Side-chain swaps in a minibinder against an Acinetobacter Arc family protein

Target, an Arc family DNA-binding protein from Acinetobacter: MSNSSDNPITQYNLRWSEELKEKVVEASKNSSRSINQEIVARLEQSFEGKAKPPVALLLDVELLFFGPLPFDVHEQDFQNLIVQFPVGQIPNKGDLINVEALRALGGSFRVKEKIYDISLENIVQYTLVIESPEDL

Starting minibinder, 67 residues: NKYERTIKFKDKNGNKVTIITERLEIFFDEDGKKRILYKRTITIYDDDDDDGKIIIKRTFYFNRLIQ

The predicted pose of the binder on its target:
Amino acid sequence: MSNSSDNPITQYNLRWSEELKEKVVEASKNSSRSINQEIVARLEQSFEGKAKPPVALLLDVELLFFGPLPFDVHEQDFQNLIVQFPVGQIPNKGDLINVEALRALGGSFRVKEKIYDISLENIVQYTLVIESPEDL
Amino acid sequence: NKYERTIKFKDKNGNKVTIITERLEIFFDEDGKKRILYKRTITIYDDDDDDGKIIIKRTFYFNRLIQ
């Protein structure tokens, strides 16, 4: 007896060019998923009518929280937060951001300062000083 | 050859805040990976006065992997 007989997965023997196969194989490696998962994801996207977003260059951005902390949170634990942003989408001073890495501090934060400085090594190019938006 | 970064801004009370991050040493962790040890000092001064008293001074240590 099939363990999923009431919702069977359909199967089809796909014929495709070697050129297309090479493209799909390379894409699956870049996405860290199986070839089957890559094909299915692209077909689902095609029926949504949306163009695939371009692969964006990601930059490492330091988040430096400045502000009051909950009583069970140690400031030391947040002194080395690095998150990635696409080059053209790095937040600016005054922007409000929601970052999963800061969930313990409340979820939404305002960018107080944006610093471009690589003087400490070429590890991070931007630092965002962030604070709670307590008056929002 | 300067191994430090200084960030200055005003907090919501108008107090000057200075954050200094400085490189202390380069070391190898237990997996043999190269890391940099940093010291961060956050100092909040009373008001805009250049000789204002320090209200708060906090010091932290952290390290980062070098690729």

The binder lays four strands across the target. The site includes hydrophobic target residues (Leu64, Phe66, Ile115, Leu120, Ile123, Val129), acidic ones (Glu62, Glu75, Asp117, Glu121) and the amides of Gln76, Gln79 and Asn80. All structures and changes in binding here are computed predictions, not laboratory measurements. Each mutant is built from and compared with the template, the best design so far. Swaps are always in the binder, and the partners they contact belong to the target.

The first mutant is I36R/R64Q. Ile36, in strand 3, rests against target Glu121, while Arg64, in strand 4, forms a salt bridge with Glu62, hydrogen-bonds to Asn80 and touches Ile123. The modelled interface deteriorates, and the binder cannot be placed reliably. Glutamine lacks the charge to pair with Glu62, a plausible cost, though Arg36 may contribute.

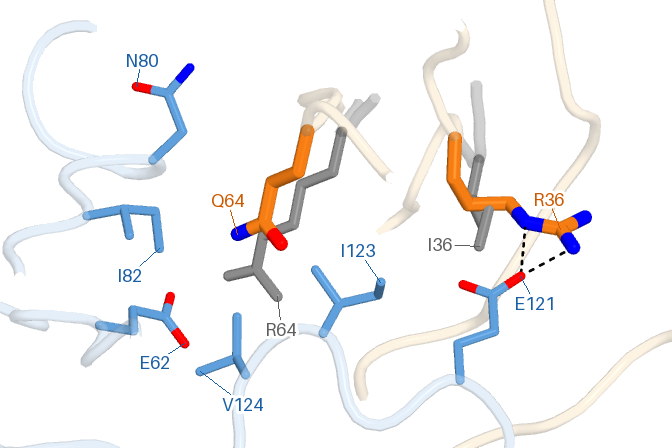
R64Q and I36R near target Glu62, Asn80, Glu121 and Ile123, with old side chains gray, new ones orange and target residues blue. The close-ups each come from a single predicted structure, whose polar contacts are dashed; a bond that most other predictions lack is treated as absent in the text.

F62A/R64E changes two neighbours in strand 4: Phe62, which lies against target Asn80, and the salt-bridging Arg64. The modelled interaction gets much weaker, with no dependable pose. Alanine gives up the ring's surface, and glutamate would bring a negative charge toward target Glu62. Either could be responsible.

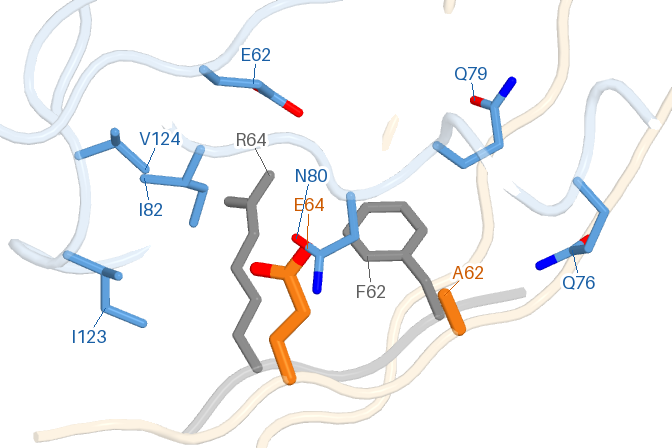
R64E and F62A overlaid on the template's pose, near target Glu62, Gln79 and Asn80.

In F9N/R58L, the strand 1 ring of Phe9 sits among target Phe66, Lys112, Glu113 and Val129, and Arg58 of strand 4 pairs with Glu75. The mutant is predicted to impair binding severely. Its placement is uncertain, but a small amide is probably a poor filler for the ring's space, and leucine cannot make a salt bridge.

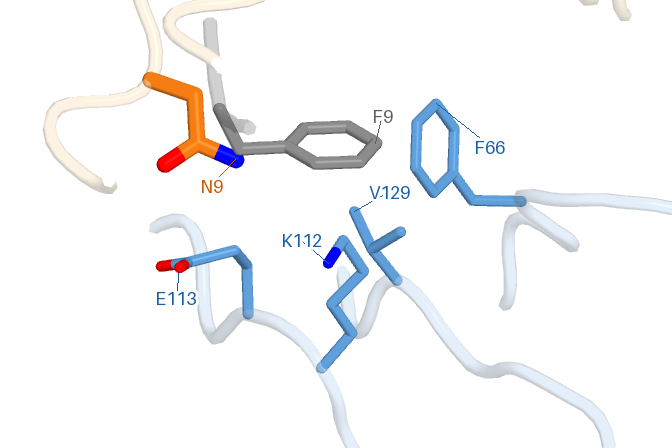
F9N beside target Phe66, Lys112, Glu113 and Val129.

I7H/I36W replaces the strand 1 isoleucine that meets target Ile115 and the one that meets Glu121. The modelled interface deteriorates sharply, leaving no clear binding mode. Histidine may be too polar for its hydrophobic neighbour, or tryptophan too bulky for position 36.

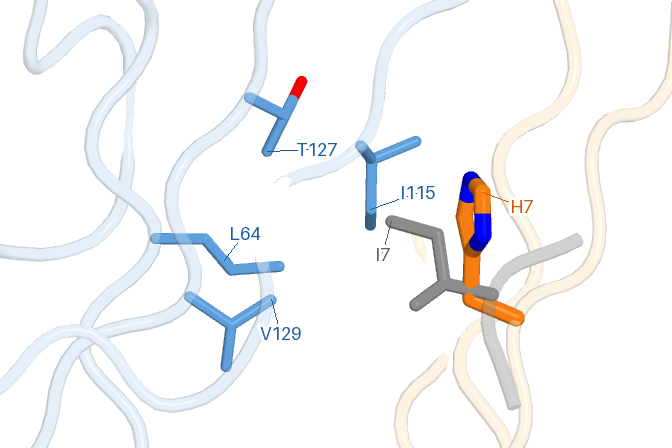
I7H with target Leu64, Ile115, Thr127 and Val129.

Next comes R58Y/L65T. Arg58 pairs with target Glu75, and Leu65, further along strand 4, only grazes Ile123. Predicted binding falls steeply and the pose is unresolved. Both mutants that remove the charge at 58 fare badly, which suggests that the salt bridge matters, although each carries a second swap.

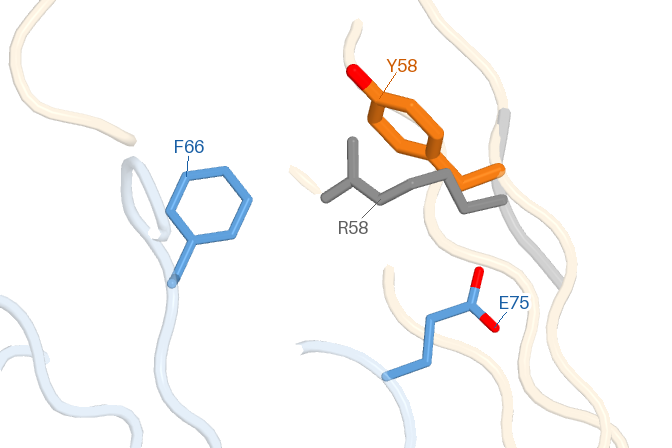
R58Y near target Phe66 and Glu75.

I19R/T21I alters strand 2, where Ile19 brushes target Leu64 and Thr21 contacts Leu120. The modelled interaction becomes far weaker, and no trustworthy arrangement emerges. A long, charged arginine would be an awkward neighbour for Leu64, but the loss of the threonine hydroxyl could also count.

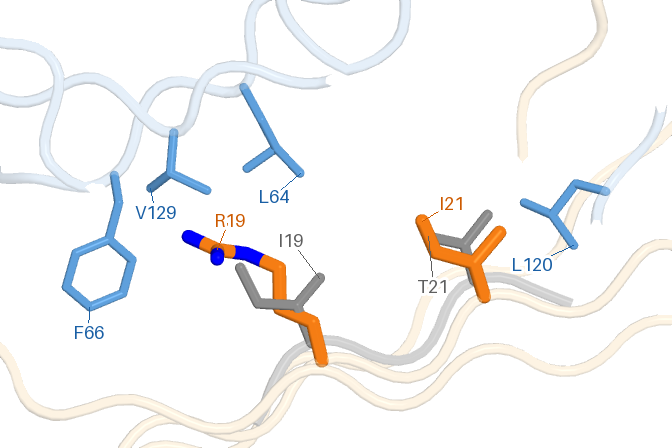
I19R and T21I overlaid on the template's pose, with target Leu64, Phe66, Leu120 and Val129.

R5L/I44Y involves strands 1 and 3. Arg5 forms a salt bridge with target Glu62, hydrogen-bonds to Thr127 and touches Asp117 and Leu120, while Ile44 leans on Phe66. The pair is predicted to diminish binding. With the pose in doubt, the lost polar contacts cannot be separated from possible crowding of Phe66 by tyrosine.

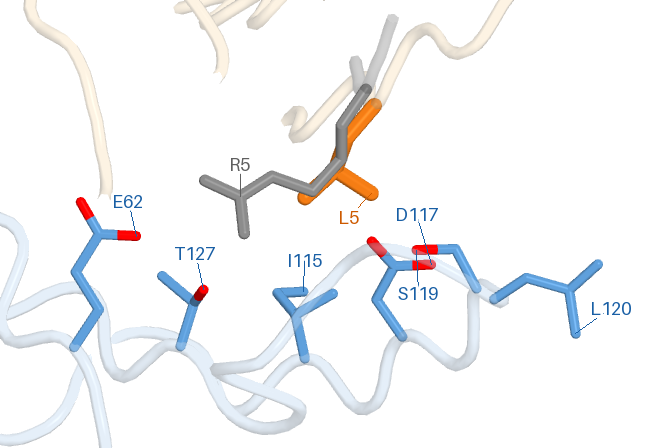
R5L among target Glu62, Asp117, Leu120 and Thr127.

R5L/K10E/I66G combines the same Arg5 swap with changes at Lys10, whose backbone hydrogen-bonds to target Lys112, and Ile66, a loop residue with no steady partner. The modelled interface holds about level. Leu5 retains only the Asp117 contact, Glu10 keeps the backbone bond, and Gly66 skims Ile123, which binder Gln67 now meets. Binder Ile36 leaves Glu121, and binder Arg40 loses its bond to the Gln79 backbone. Arg5 appears dispensable here, casting suspicion on Tyr44 in the previous mutant.

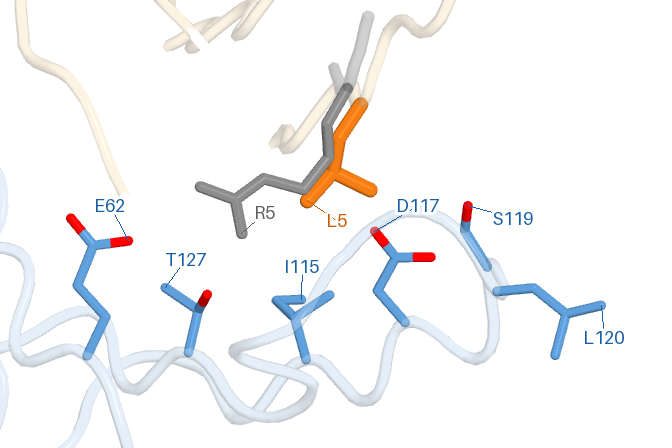
R5L near target Glu62, Ile115, Asp117 and Thr127.

K2N/K10E/I66G repeats the Lys10 and Ile66 swaps and changes Lys2, a loop residue in faint contact with target Ser119. Predicted binding is essentially unchanged. Asn2 and Gly66 lightly touch Glu121 and Asn122 respectively, and binder Ile36 again leaves Glu121. Glu10 preserves the bond to Lys112, probably because a backbone bond asks little of the side chain.

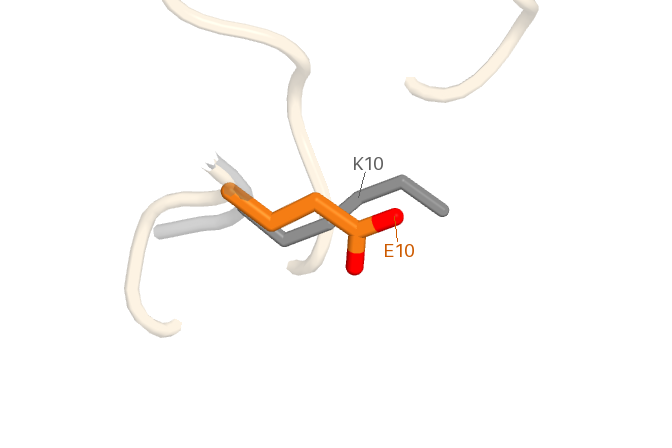
K10E, with no target residue near enough to draw.

R5A/I36N/R40Y changes Arg5, Ile36 beside target Glu121, and Arg40 in strand 3. Arg40 shares target Glu62 with Arg5, lies against Leu64 and hydrogen-bonds to Gln79, including its backbone. The modelled interaction weakens greatly, without a credible pose. Removing both arginines takes much of the positive charge away from Glu62, a likely cost, though Asn36 may add to it.

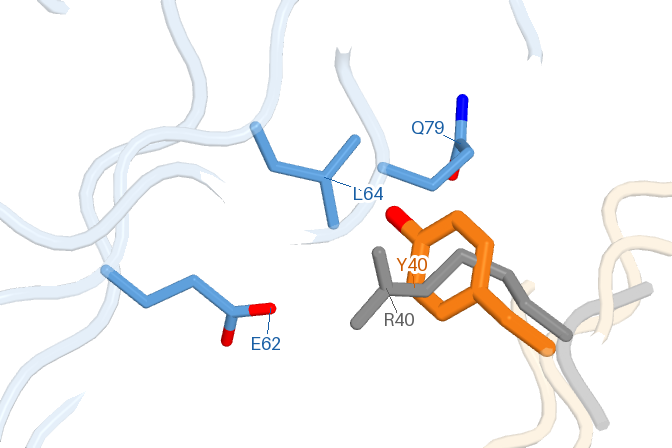
R40Y overlaid on the template's pose, beside target Glu62, Leu64 and Gln79.

R5L/Y38L/I66G joins the Arg5 and Ile66 swaps to one at Tyr38, a strand 3 residue that touches target Leu120 and hydrogen-bonds to Glu121. The modelled interface improves, and this mutant becomes the template. Leu5 touches Asp117, Leu38 has no steady partner, and Gly66 grazes Ile123. Binder Leu65 settles against Ile123, perhaps helped by glycine's flexibility, while binder Arg40 loses its bond to the Gln79 backbone. These contacts do not readily explain the gain. R5L/K10E/I66G was neutral, which points toward Y38L, but the difference at position 10 clouds the comparison.

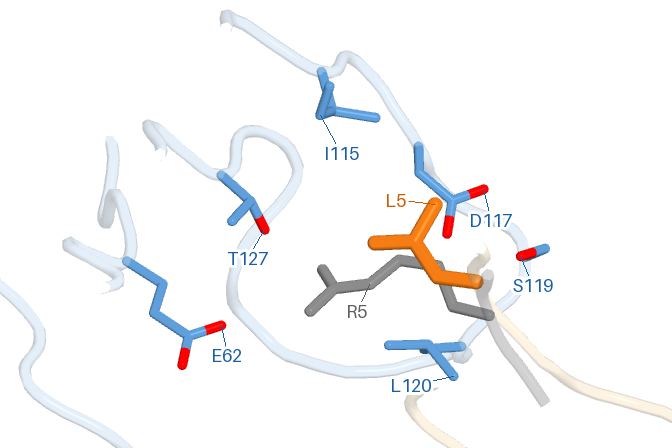
R5L with target Ile115, Asp117, Ser119 and Leu120.

On this template, L5P/I19M replaces Leu5, against target Asp117, and Ile19, now against Leu64. It is predicted to diminish binding greatly, and the binder's position is indeterminate. Proline lacks a backbone NH and could distort strand 1, while methionine gives up the β-branching that suits a strand.

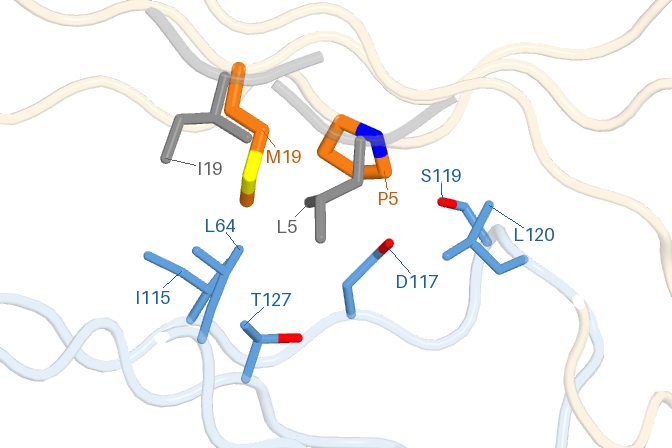
L5P and I19M overlaid on the template's pose, near target Leu64, Ile115 and Asp117.

R23K/I56S changes Arg23, which forms a salt bridge from strand 2 to target Glu121, and Ile56, a strand 4 residue with no steady target contact. The modelled interaction gets much stronger, and both swaps pass into the template. Lys23 keeps the salt bridge, Ser56 remains without a partner, and binder Tyr3 gains contact with Asp117. The shorter lysine may seat better, or serine may let the sheet adjust, but the contacts single out neither swap.

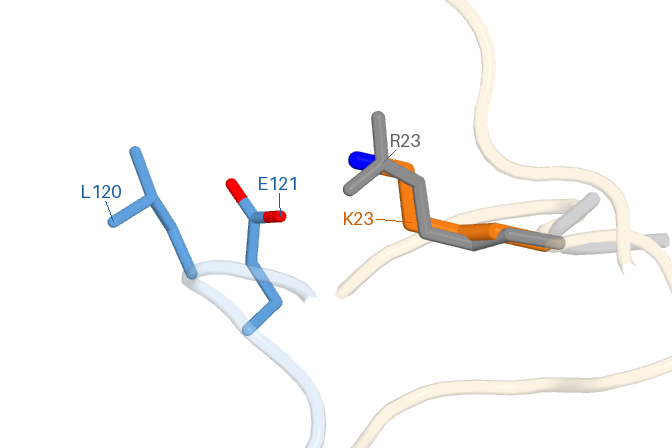
R23K beside target Leu120 and Glu121.

K10A/F62R/R64K follows. The Lys10 backbone bonds to target Lys112, and Phe62 covers Gln79 and Asn80. Arg64 now pairs with Glu62, hydrogen-bonds to Asn80 and Asn122, and lies against Ile82 and Val124. The modelled interface deteriorates badly, with no reliable pose. Lysine keeps the charge at 64 but lacks arginine's broad hydrogen-bonding head, and Arg62 forfeits the ring. These seem likelier causes than Ala10, since position 10 tolerated glutamate earlier.

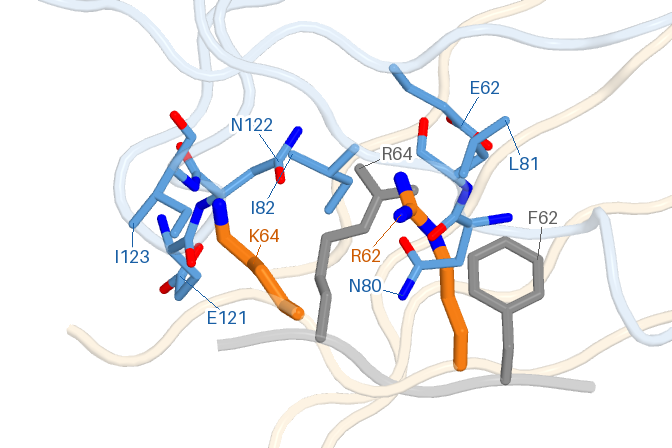
R64K and F62R overlaid on the template's pose, near target Glu62, Asn80, Ile82 and Asn122.

I36V/K57E changes Ile36, against target Glu121, and Lys57, a strand 4 residue with no regular partner. It is predicted to impair binding substantially. Neither new residue makes steady target contact, and binder Gln67 loses a hydrogen bond to the Asn122 backbone. Valine may be too short, although earlier mutants lost the Glu121 contact without apparent harm. Glu57 could also hurt by adding negative charge to a binder facing an acidic site.

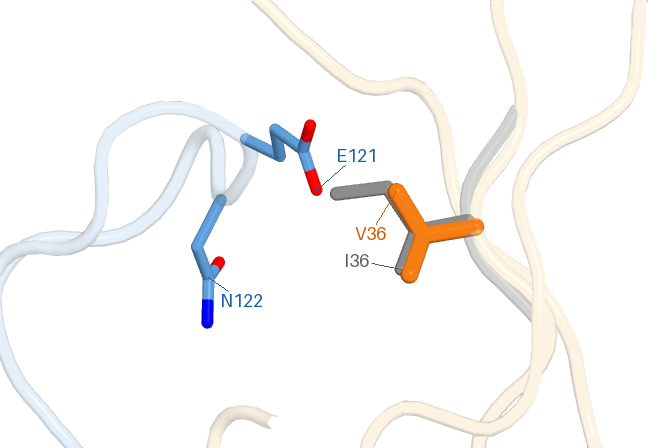
I36V near target Glu121 and Asn122.

K2N/I36V/K57E adds to that pair a swap at Lys2, which makes no lasting target contact in this template. The modelled interaction is far weaker than the template's, and the pose is now uncertain. Asn2 evidently does not offset the other two swaps.

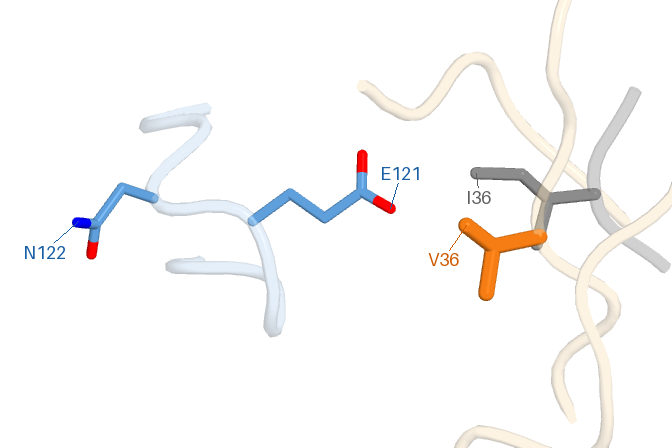
I36V from the triple mutant, with target Glu121 and Asn122.

K2N/I26T changes Lys2 and the strand 2 residue Ile26, neither in steady contact with the target. Predicted binding drops sharply, and no convincing pose is found. Direct contacts offer no explanation. K2N was part of a neutral mutant on the original template, so Thr26 may be unsettling the binder's own fold.

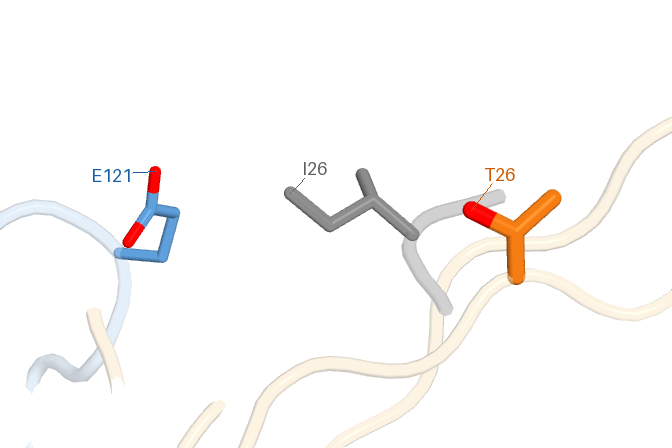
I26T overlaid on the template's pose, with target Glu121.

F60Y/F62T alters two rings of strand 4. Phe60 lies across target Glu75, Gln76 and Gln79, and Phe62 across Gln79 and Asn80. The modelled interface deteriorates markedly, leaving the binder's placement unclear. Threonine would cover much less of these amides, and the added hydroxyl at 60 may not fit.

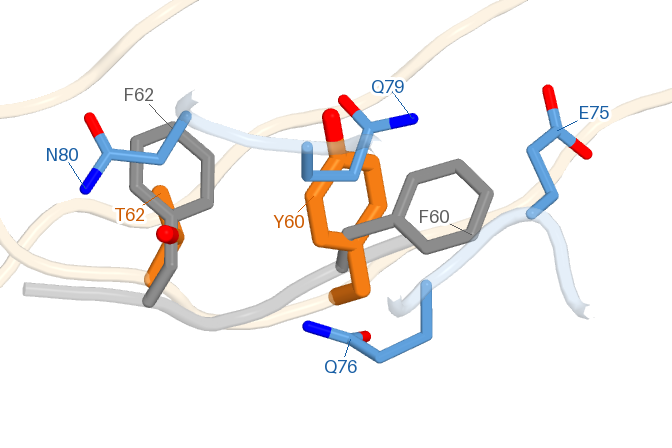
F60Y and F62T overlaid on the template's pose, near target Glu75, Gln76, Gln79 and Asn80.

R40Q/R58H/F62Y replaces Arg40, which engages target Glu62, Leu64 and Gln79, Arg58, which pairs with Glu75, and Phe62, over Gln79 and Asn80. The modelled interaction gets much weaker, with no well-defined pose. Glutamine and a mostly neutral histidine would forfeit the salt bridges, plausibly enough to explain the result, so the effect of Tyr62 remains unknown.

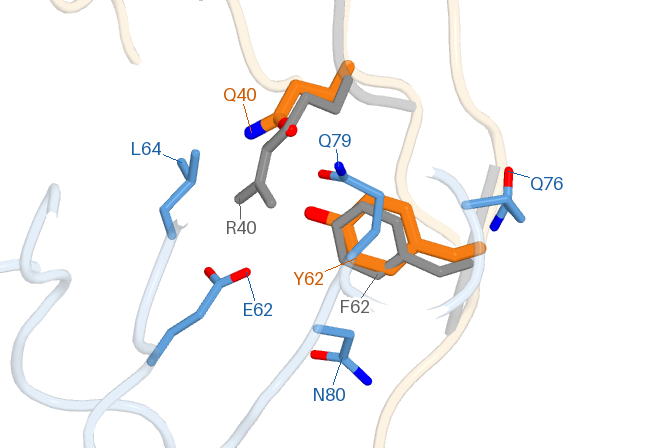
F62Y and R40Q overlaid on the template's pose, beside target Glu62, Leu64, Gln79 and Asn80.

The best design overall is the template carrying R5L/R23K/Y38L/I56S/I66G: NKYELTIKFKDKNGNKVTIITEKLEIFFDEDGKKRILLKRTITIYDDDDDDGKIISKRTFYFNRLGQ

Its interface is predicted with confidence and is a large modelled improvement over the start. In this complex, binder Tyr3 hydrogen-bonds to target Asp117, binder Leu5 lies against Ile115, and binder Gln67 bonds to the backbones of Glu121 and Asn122.

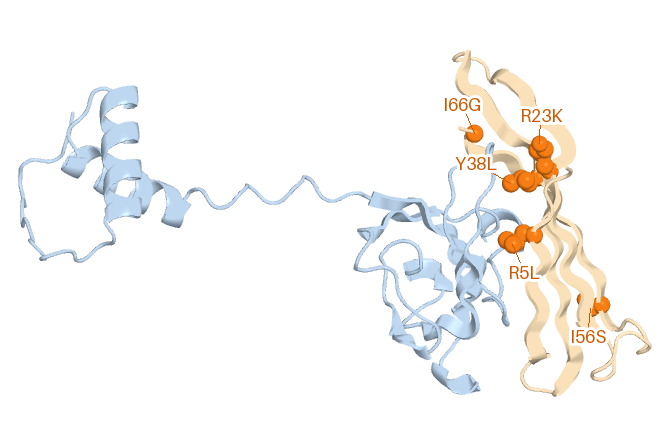
The final complex, with the target pale blue, the binder pale orange and side chains that differ from the start as orange spheres.

Since every mutant combines swaps, preferences at single positions are inferences. The predictions favor hydrophobic cover around target Phe66, supplied by binder Phe9, Val17, Ile42 and Ile44, with binder Leu5 and Ile7 against Ile115 and binder Ile19 against Leu64. They favor positive charge facing the target's glutamates: binder Arg40 and Arg64 for Glu62, Arg58 for Glu75, and Lys23 for Glu121, which binder Ile36 also touches. Binder Phe60 and Phe62 suit the surface formed by target Gln76, Gln79 and Asn80, beside backbone hydrogen bonds from binder positions 61 and 63. Binder position 10 seems to need mainly its backbone, and the polar contacts of Arg5 and Tyr38 can be given up.

The predictions argue against replacing the arginines at binder positions 40, 58 and 64, shrinking Phe9 or Phe62, putting polar or charged groups at 7 or 19, or placing proline in strand 1. They also suggest caution with Ile36, and with Ile26 and Lys57, which may matter even without steady target contact.